The target was an EthD domain-containing protein from Alphaproteobacteria.

Target sequence: MTITVTVMYPNTPGSNFDLDYYLTTHKELVGKTMGSSIINMKVIKGLGTPDPDAAAPFQIMAILEFESIETLHKAMSEHSEEVLGDIPNFTDIKPIVQFSENLN

Starting antibody Fv, numbered sequentially along each chain: VH: QVQLLQSGAELVRPGSSVKISCKASGYTFTNYDIHWVKQRPGQGLEWIGQINTLYGIVHYNGNFRDKATLTADKSSSTAYMHLSSLTSEDSAVYFCARDGDVLRIIAYWGQGTLVTVSA VL: DIQMTQSPASLSVSVGETVTITCRASENIKKQLIWYQQKQGKSPQLLVYAASYLADGVPSRFSGSGSGTQYSLKINSLQSEDFGSYYCQHHKGKPFTFGAGTKLEIK

Every structure and effect described here was computed rather than measured, and rests on a model's assessment of the predicted interface.

Trial 1 changed heavy-chain leucine 103 to glycine. The leucine, in CDR-H3, had rested against the target's Ser15, Asp92 and Ile93. The modelled interface deteriorated, and the starting design remained the reference, the best design so far on which each trial was built. The variant could not be placed reliably on the target. Glycine has no side chain and loosens the backbone, so both packing and loop shape may have suffered.

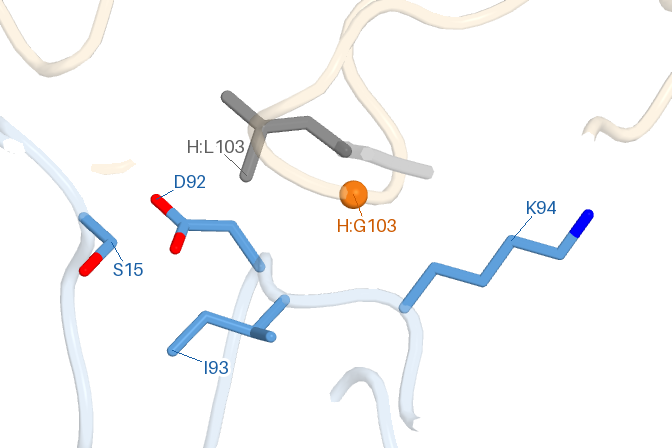
Heavy-chain leucine 103 to glycine, with the old side chain in gray, the new residue in orange, and target Ser15, Asp92, Ile93 and Lys94 in blue. Throughout, dashed lines are the polar contacts of just the one model drawn; a bond that most other predictions lack is treated as absent in the text.

Trial 2 combined heavy-chain valine 58 to arginine in CDR-H2 with light-chain lysine 31 to glutamine and glutamine 32 to leucine in CDR-L1. Val58 had made no consistent contact, Lys31 had grazed target Asn16, and Gln32 had lain against target Asp92. The combination was computed to be unfavorable and was dropped. No dependable binding geometry emerged, and the loss could not be assigned to any one substitution.

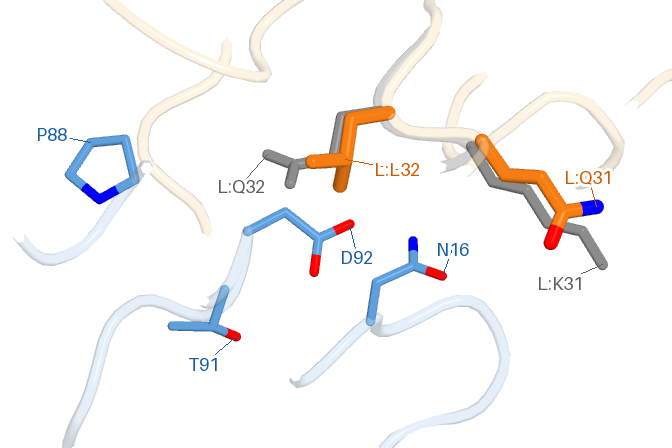
Light-chain glutamine 32 to leucine and lysine 31 to glutamine, overlaid on the reference pose beside target Asn16, Pro88, Thr91 and Asp92.

Trial 3 changed heavy-chain aspartate 101 to tryptophan, at a CDR-H3 position that had only brushed target Lys94. This variant was predicted to bind more weakly than the reference, and its position on the target was uncertain. A bulky indole may have been hard to accommodate in this part of the loop.

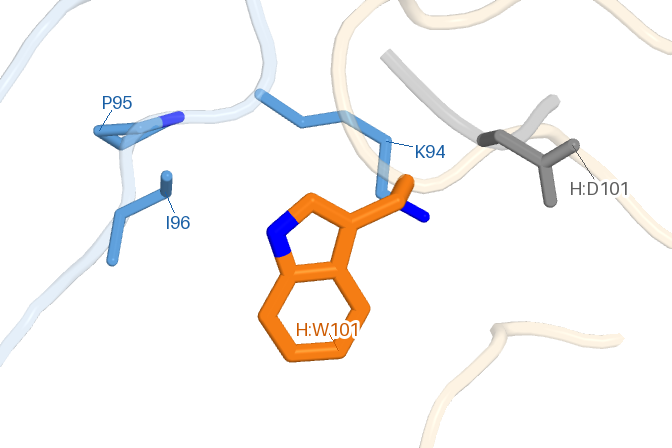
Heavy-chain aspartate 101 to tryptophan, overlaid on the reference pose near target Lys94, Pro95 and Ile96.

Trial 4 brought together heavy-chain isoleucine 57 to phenylalanine, heavy-chain valine 102 to glutamine and light-chain glutamine 32 to methionine. Ile57, in CDR-H2, had touched target Glu81. Val102, in CDR-H3, had leaned on target Thr12 and shared a backbone hydrogen bond with target Lys94, while Gln32 had met target Asp92. The modelled interface improved, and all three substitutions entered the reference.

Heavy-chain Phe57 now covered Glu81, Leu84 and Gly85 on a target helix, and its neighbor Tyr55 also reached Leu84. Heavy-chain Gln102 kept the valine's contacts and added a hydrogen bond to Thr12, which heavy-chain Leu103 now touched as well. Light-chain Met32 lay against target Asn16. Broader aromatic packing and the new hydrogen bond were both plausible contributors, but their effects could not be separated.

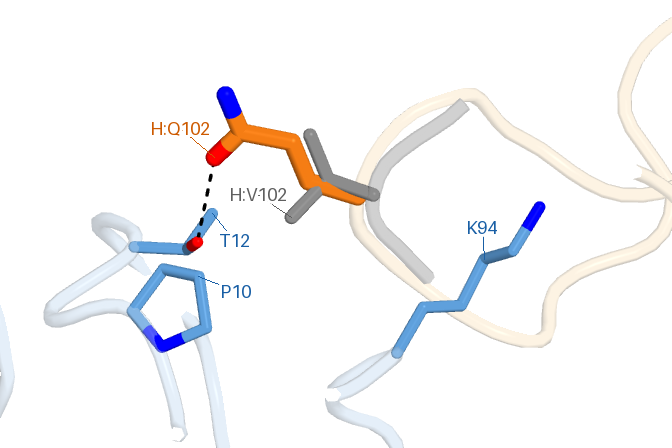
Heavy-chain valine 102 to glutamine, with target Pro10, Thr12 and Lys94.

Trial 5 changed heavy-chain aspartate 99 to serine and glycine 100 to tyrosine. Both CDR-H3 residues had engaged target Lys94, the aspartate through packing and a salt bridge, the glycine through a hydrogen bond from its backbone. The result was expected to be a much weaker binder and was set aside. The prediction did not settle on a trustworthy complex. Serine cannot balance the lysine's charge, and tyrosine may have crowded the loop or restricted its backbone, so either could have been responsible.

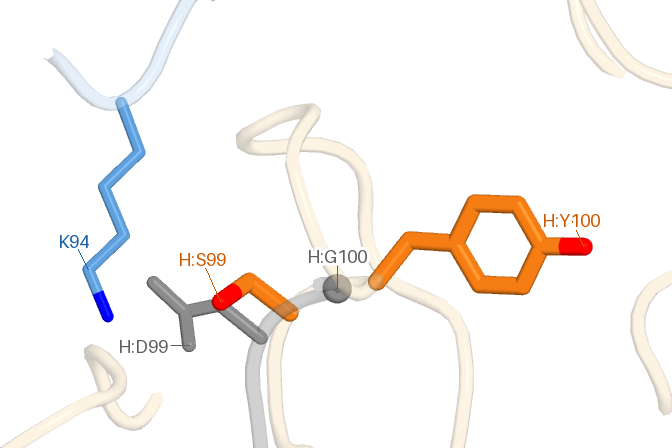
Heavy-chain aspartate 99 to serine and glycine 100 to tyrosine, beside target Lys94.

Trial 6 changed light-chain tyrosine 53 to tryptophan in CDR-L2, where the tyrosine had lain over target Pro13 and Gly14. The substitution was computed to be unfavorable, leaving the reference as it was. Tryptophan covered the same two residues, while heavy-chain Phe57 lost touch with target Gly85. These contacts did not clearly explain the result, though the larger ring may have fitted less well.

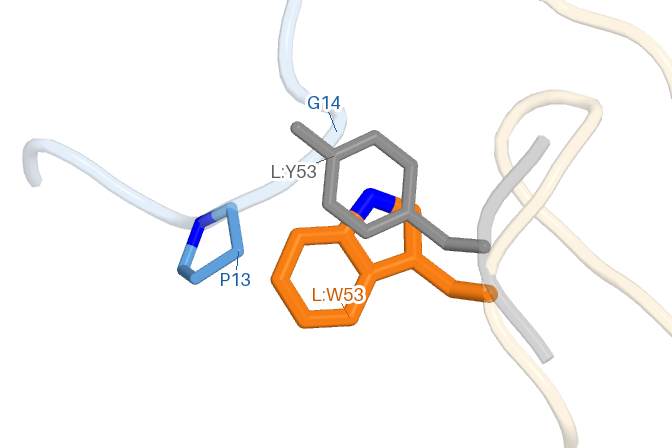
Light-chain tyrosine 53 to tryptophan, with target Pro13 and Gly14.

Trial 7 changed heavy-chain glutamine 102 to histidine. The glutamine had both touched and hydrogen-bonded to target Thr12, besides pairing its backbone with that of target Lys94. The histidine variant was predicted to bind more tightly and became the reference. Only the backbone bond remained at this position, and heavy-chain Phe57 again lost target Gly85. The contacts therefore did not account for the gain, but they suggested that the hydrogen bond to Thr12 was dispensable.

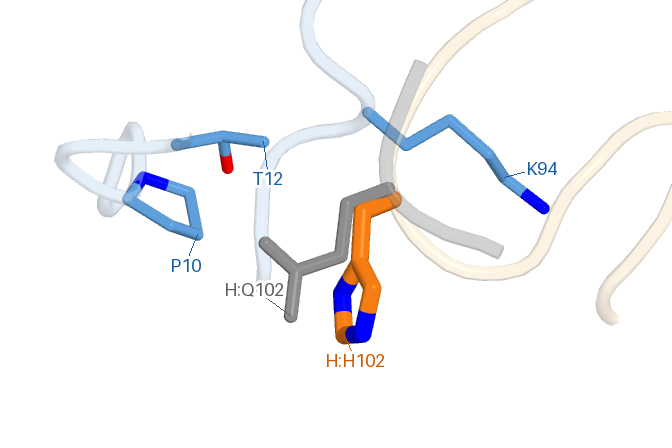
Heavy-chain glutamine 102 to histidine, with target Pro10, Thr12 and Lys94.

Trial 8 joined heavy-chain phenylalanine 57 to histidine with light-chain lysine 30 to phenylalanine and alanine 50 to asparagine. Phe57 had covered target Glu81 and Leu84, the backbone of Lys30 in CDR-L1 had hydrogen-bonded to target Asn16, and Ala50 in CDR-L2 had sat against target Gly14. The modelled interface deteriorated sharply, and none of the three was kept. With no reliable placement, the cause stayed open. A more polar ring may have suited Leu84 poorly, or asparagine may have needed more room than Gly14 allowed.

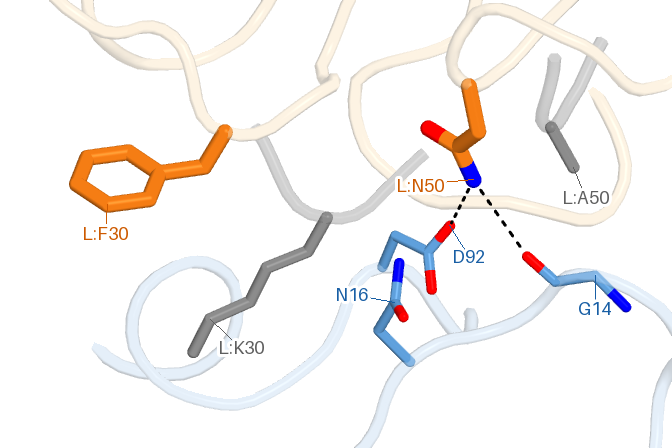
Light-chain alanine 50 to asparagine and lysine 30 to phenylalanine, with target Gly14, Asn16 and Asp92.

Trial 9 changed heavy-chain aspartate 99 to glutamate and aspartate 101 to serine. Asp99 had packed against target Lys94 and formed a salt bridge with it, whereas Asp101 had only skimmed it. The pair was computed to be favorable and was carried forward. Glu99 preserved the salt bridge, and Ser101 remained peripheral. Heavy-chain Tyr32 gained contact with Lys94, while heavy-chain Gly100 lost its hydrogen bond to it. An acid at position 99 apparently sufficed for this lysine without a second at 101, although neither substitution could be credited alone.

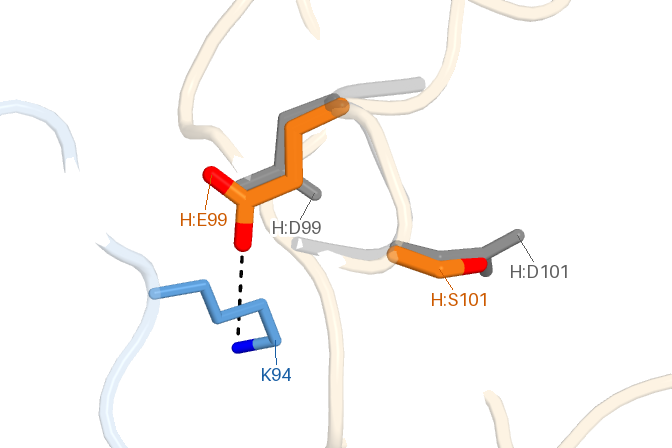
Heavy-chain aspartate 99 to glutamate and aspartate 101 to serine, beside target Lys94.

Trial 10 made two reversions, heavy-chain glutamate 99 to aspartate and histidine 102 to glutamine, and added light-chain lysine 30 to asparagine. Glu99 had held target Lys94 by a salt bridge and His102 had held it backbone to backbone, while Lys30 had only just reached target Asn16. This design was predicted to bind much more weakly, so the reference stood.

Asp99 kept the salt bridge, Gln102 recovered target Thr12, and heavy-chain Gly100 bonded to Lys94 again. However, Asn30 had no lasting contact, heavy-chain Tyr32 no longer packed against Lys94, and heavy-chain Tyr55 lost target Met76 and Ser80. Such scattered losses may have reflected a shift in how the antibody sat.

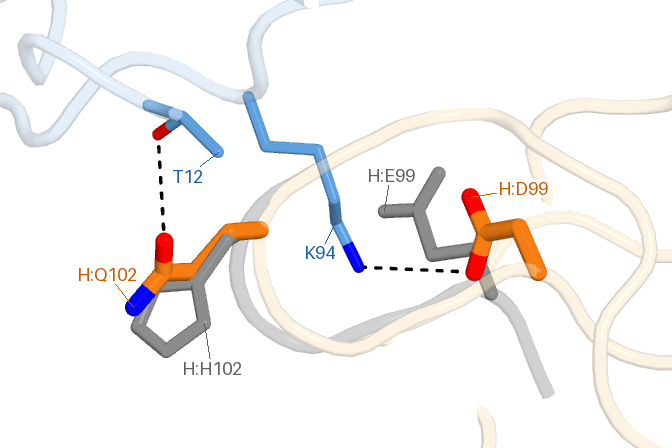
Heavy-chain histidine 102 to glutamine and glutamate 99 to aspartate in trial 10, with target Thr12 and Lys94.

Trial 11 repeated heavy-chain glutamate 99 to aspartate and histidine 102 to glutamine, now with light-chain phenylalanine 96 to tryptophan. The two heavy-chain residues had engaged target Lys94 as before, and Phe96, in CDR-L3, had no regular partner on the target. The set was computed to be strongly unfavorable and was discarded. The reverted residues behaved as in trial 10, and heavy-chain Tyr32 and Tyr55 again lost their packing with target Lys94 and Ser80, respectively. Trp96 made no stable contact, so any effect it had was probably indirect, perhaps through crowding between the antibody's chains.

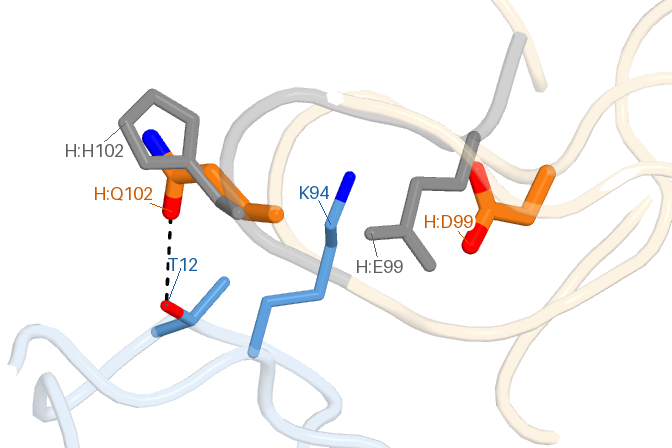
Heavy-chain histidine 102 to glutamine and glutamate 99 to aspartate in trial 11, with target Thr12 and Lys94.

Trial 12 paired heavy-chain glutamate 99 to aspartate and histidine 102 to glutamine with light-chain proline 95 to serine. Glu99 and His102 had held target Lys94, and Pro95, in CDR-L3, had made no persistent contact. This variant was expected to be a stronger binder, and it became the reference.

Asp99 both packed against Lys94 and formed the salt bridge, and the hydrogen bonds from heavy-chain Gly100 and Gln102 returned. Heavy-chain Arg104 moved its packing from Lys94 to target Pro88 and Asp92, while heavy-chain Tyr32 again drew back from Lys94. Since trials 10 to 12 shared both reversions, their different outcomes traced to the light chain. Ser95 itself stayed off the target and may have let CDR-L3 settle differently, but the reversions were never tested by themselves, so its share of the gain was unknown.

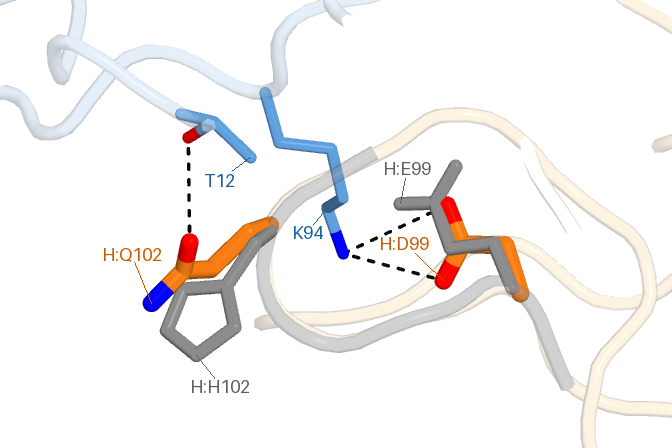
Heavy-chain histidine 102 to glutamine and glutamate 99 to aspartate in trial 12, with target Thr12 and Lys94.

Trial 13 combined heavy-chain phenylalanine 57 to arginine, heavy-chain leucine 103 to histidine and light-chain tyrosine 53 to methionine. On the target, Phe57 had spanned Ser80, Glu81, Leu84 and Gly85, Leu103 had nestled among Thr12, Ser15, Asp92 and Ile93, and Tyr53 had covered Pro13 and Gly14. The modelled interface deteriorated greatly, and the reference was retained.

Arg57 formed a salt bridge with Glu81 but gave up the rest of the helix. His103 touched Ser15 and hydrogen-bonded to Asp92 but left Thr12 and Ile93, while Met53 kept the tyrosine's partners. Light-chain Lys30 gained a salt bridge with target Asp18, and heavy-chain Tyr55 lost target Met76 and Ser80. The new polar bonds, which must compete with water, probably failed to repay the lost packing.

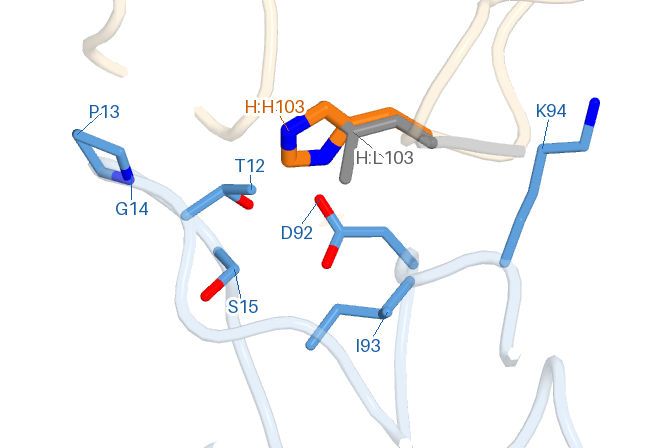
Heavy-chain leucine 103 to histidine, with target Thr12 to Ser15 and Asp92 to Lys94.

Trial 14 changed heavy-chain tyrosine 32 to threonine, heavy-chain glutamine 102 to tyrosine and light-chain tyrosine 53 to glutamate. Tyr32, in CDR-H1, had grazed target Lys94, Gln102 had bonded to target Thr12 and Lys94, and Tyr53 had rested on target Pro13 and Gly14. The variant was predicted to bind more weakly and was not adopted. Tyr102 kept the packing and backbone bond but not the hydrogen bond to Thr12, and Glu53 made no sustained contact. Heavy-chain His59 and Arg104 also lost packing with target Gly85 and Asp92, respectively. A carboxylate was probably a poor match for a proline and glycine surface, though the other substitutions may have contributed.

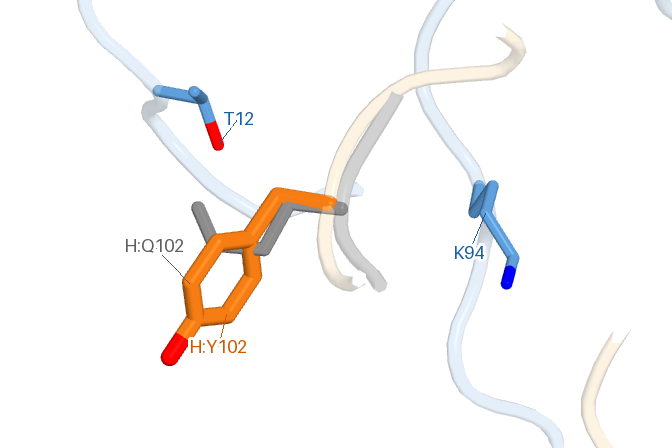
Heavy-chain glutamine 102 to tyrosine, with target Thr12 and Lys94.

Trial 15 changed heavy-chain phenylalanine 57 to tryptophan and light-chain tyrosine 53 to asparagine. The former had covered target Ser80, Glu81, Leu84 and Gly85, and the latter target Pro13 and Gly14. Together the substitutions were computed to be unfavorable, and neither was kept. Trp57 retained its partners except Gly85, Asn53 scarcely reached Pro13, and heavy-chain His59 and Arg104 lost the same packing as in trial 14. Asparagine was likely too small and polar to replace the ring, and tryptophan may have sat less neatly on the helix.

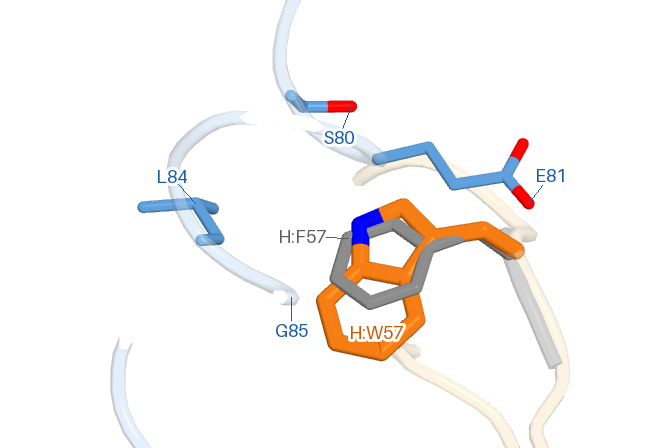
Heavy-chain phenylalanine 57 to tryptophan, with target Ser80, Glu81, Leu84 and Gly85.

Trial 16 changed heavy-chain aspartate 99 to lysine and light-chain tyrosine 53 to glutamine. Asp99 had supplied the salt bridge to target Lys94, and Tyr53 the cover for target Pro13 and Gly14. This design was expected to be a far weaker binder, and the reference was unchanged. No convincing arrangement of the complex was found. Repulsion between the two lysines was a likely cause, possibly compounded by the missing aromatic ring.

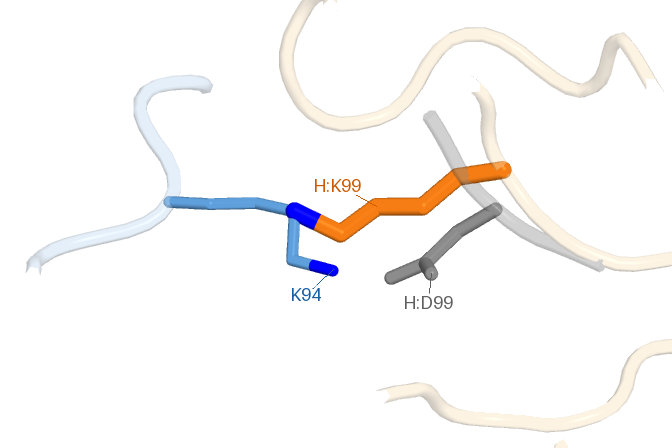
Heavy-chain aspartate 99 to lysine, overlaid on the reference pose beside target Lys94.

The best design overall came from trial 12. Its interface was modelled with confidence, and it was predicted to bind far more tightly than the start. It carried heavy-chain isoleucine 57 to phenylalanine, aspartate 101 to serine and valine 102 to glutamine, with light-chain glutamine 32 to methionine and proline 95 to serine.

Final design: VH: QVQLLQSGAELVRPGSSVKISCKASGYTFTNYDIHWVKQRPGQGLEWIGQINTLYGFVHYNGNFRDKATLTADKSSSTAYMHLSSLTSEDSAVYFCARDGSQLRIIAYWGQGTLVTVSA VL: DIQMTQSPASLSVSVGETVTITCRASENIKKMLIWYQQKQGKSPQLLVYAASYLADGVPSRFSGSGSGTQYSLKINSLQSEDFGSYYCQHHKGKSFTFGAGTKLEIK

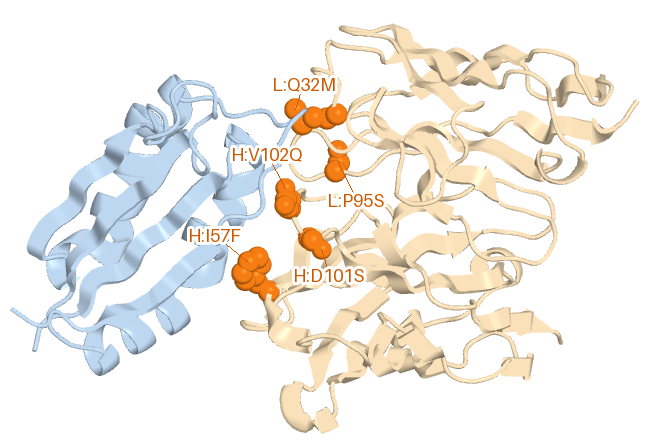
The whole final complex, with the target in pale blue, the binder in pale orange, and side chains that differ from the start as orange spheres.

The predictions favored a binder whose CDR-H3 gripped the target loop from Asp92 to Lys94. That meant an acid at heavy-chain 99 for Lys94, leucine at 103 for packing, and backbone hydrogen bonds from 102 and 104. Glutamine or histidine could serve at 102, depending on the surrounding sequence. Around this core, the favored designs placed heavy-chain Phe57 and Tyr55 on the target helix near Leu84, light-chain Tyr53 and a small Ala50 at target Pro13 and Gly14, and light-chain Met32 by target Asn16. Light-chain positions with little or no target contact also appeared to matter.

The predictions disfavored glycine at heavy-chain 103 and tryptophan at heavy-chain 101 or light-chain 53. On the less certain evidence of combined substitutions, they also argued against removing or reversing the charge at heavy-chain 99, adding bulk at heavy-chain 100, and trading nonpolar packing for polar contacts.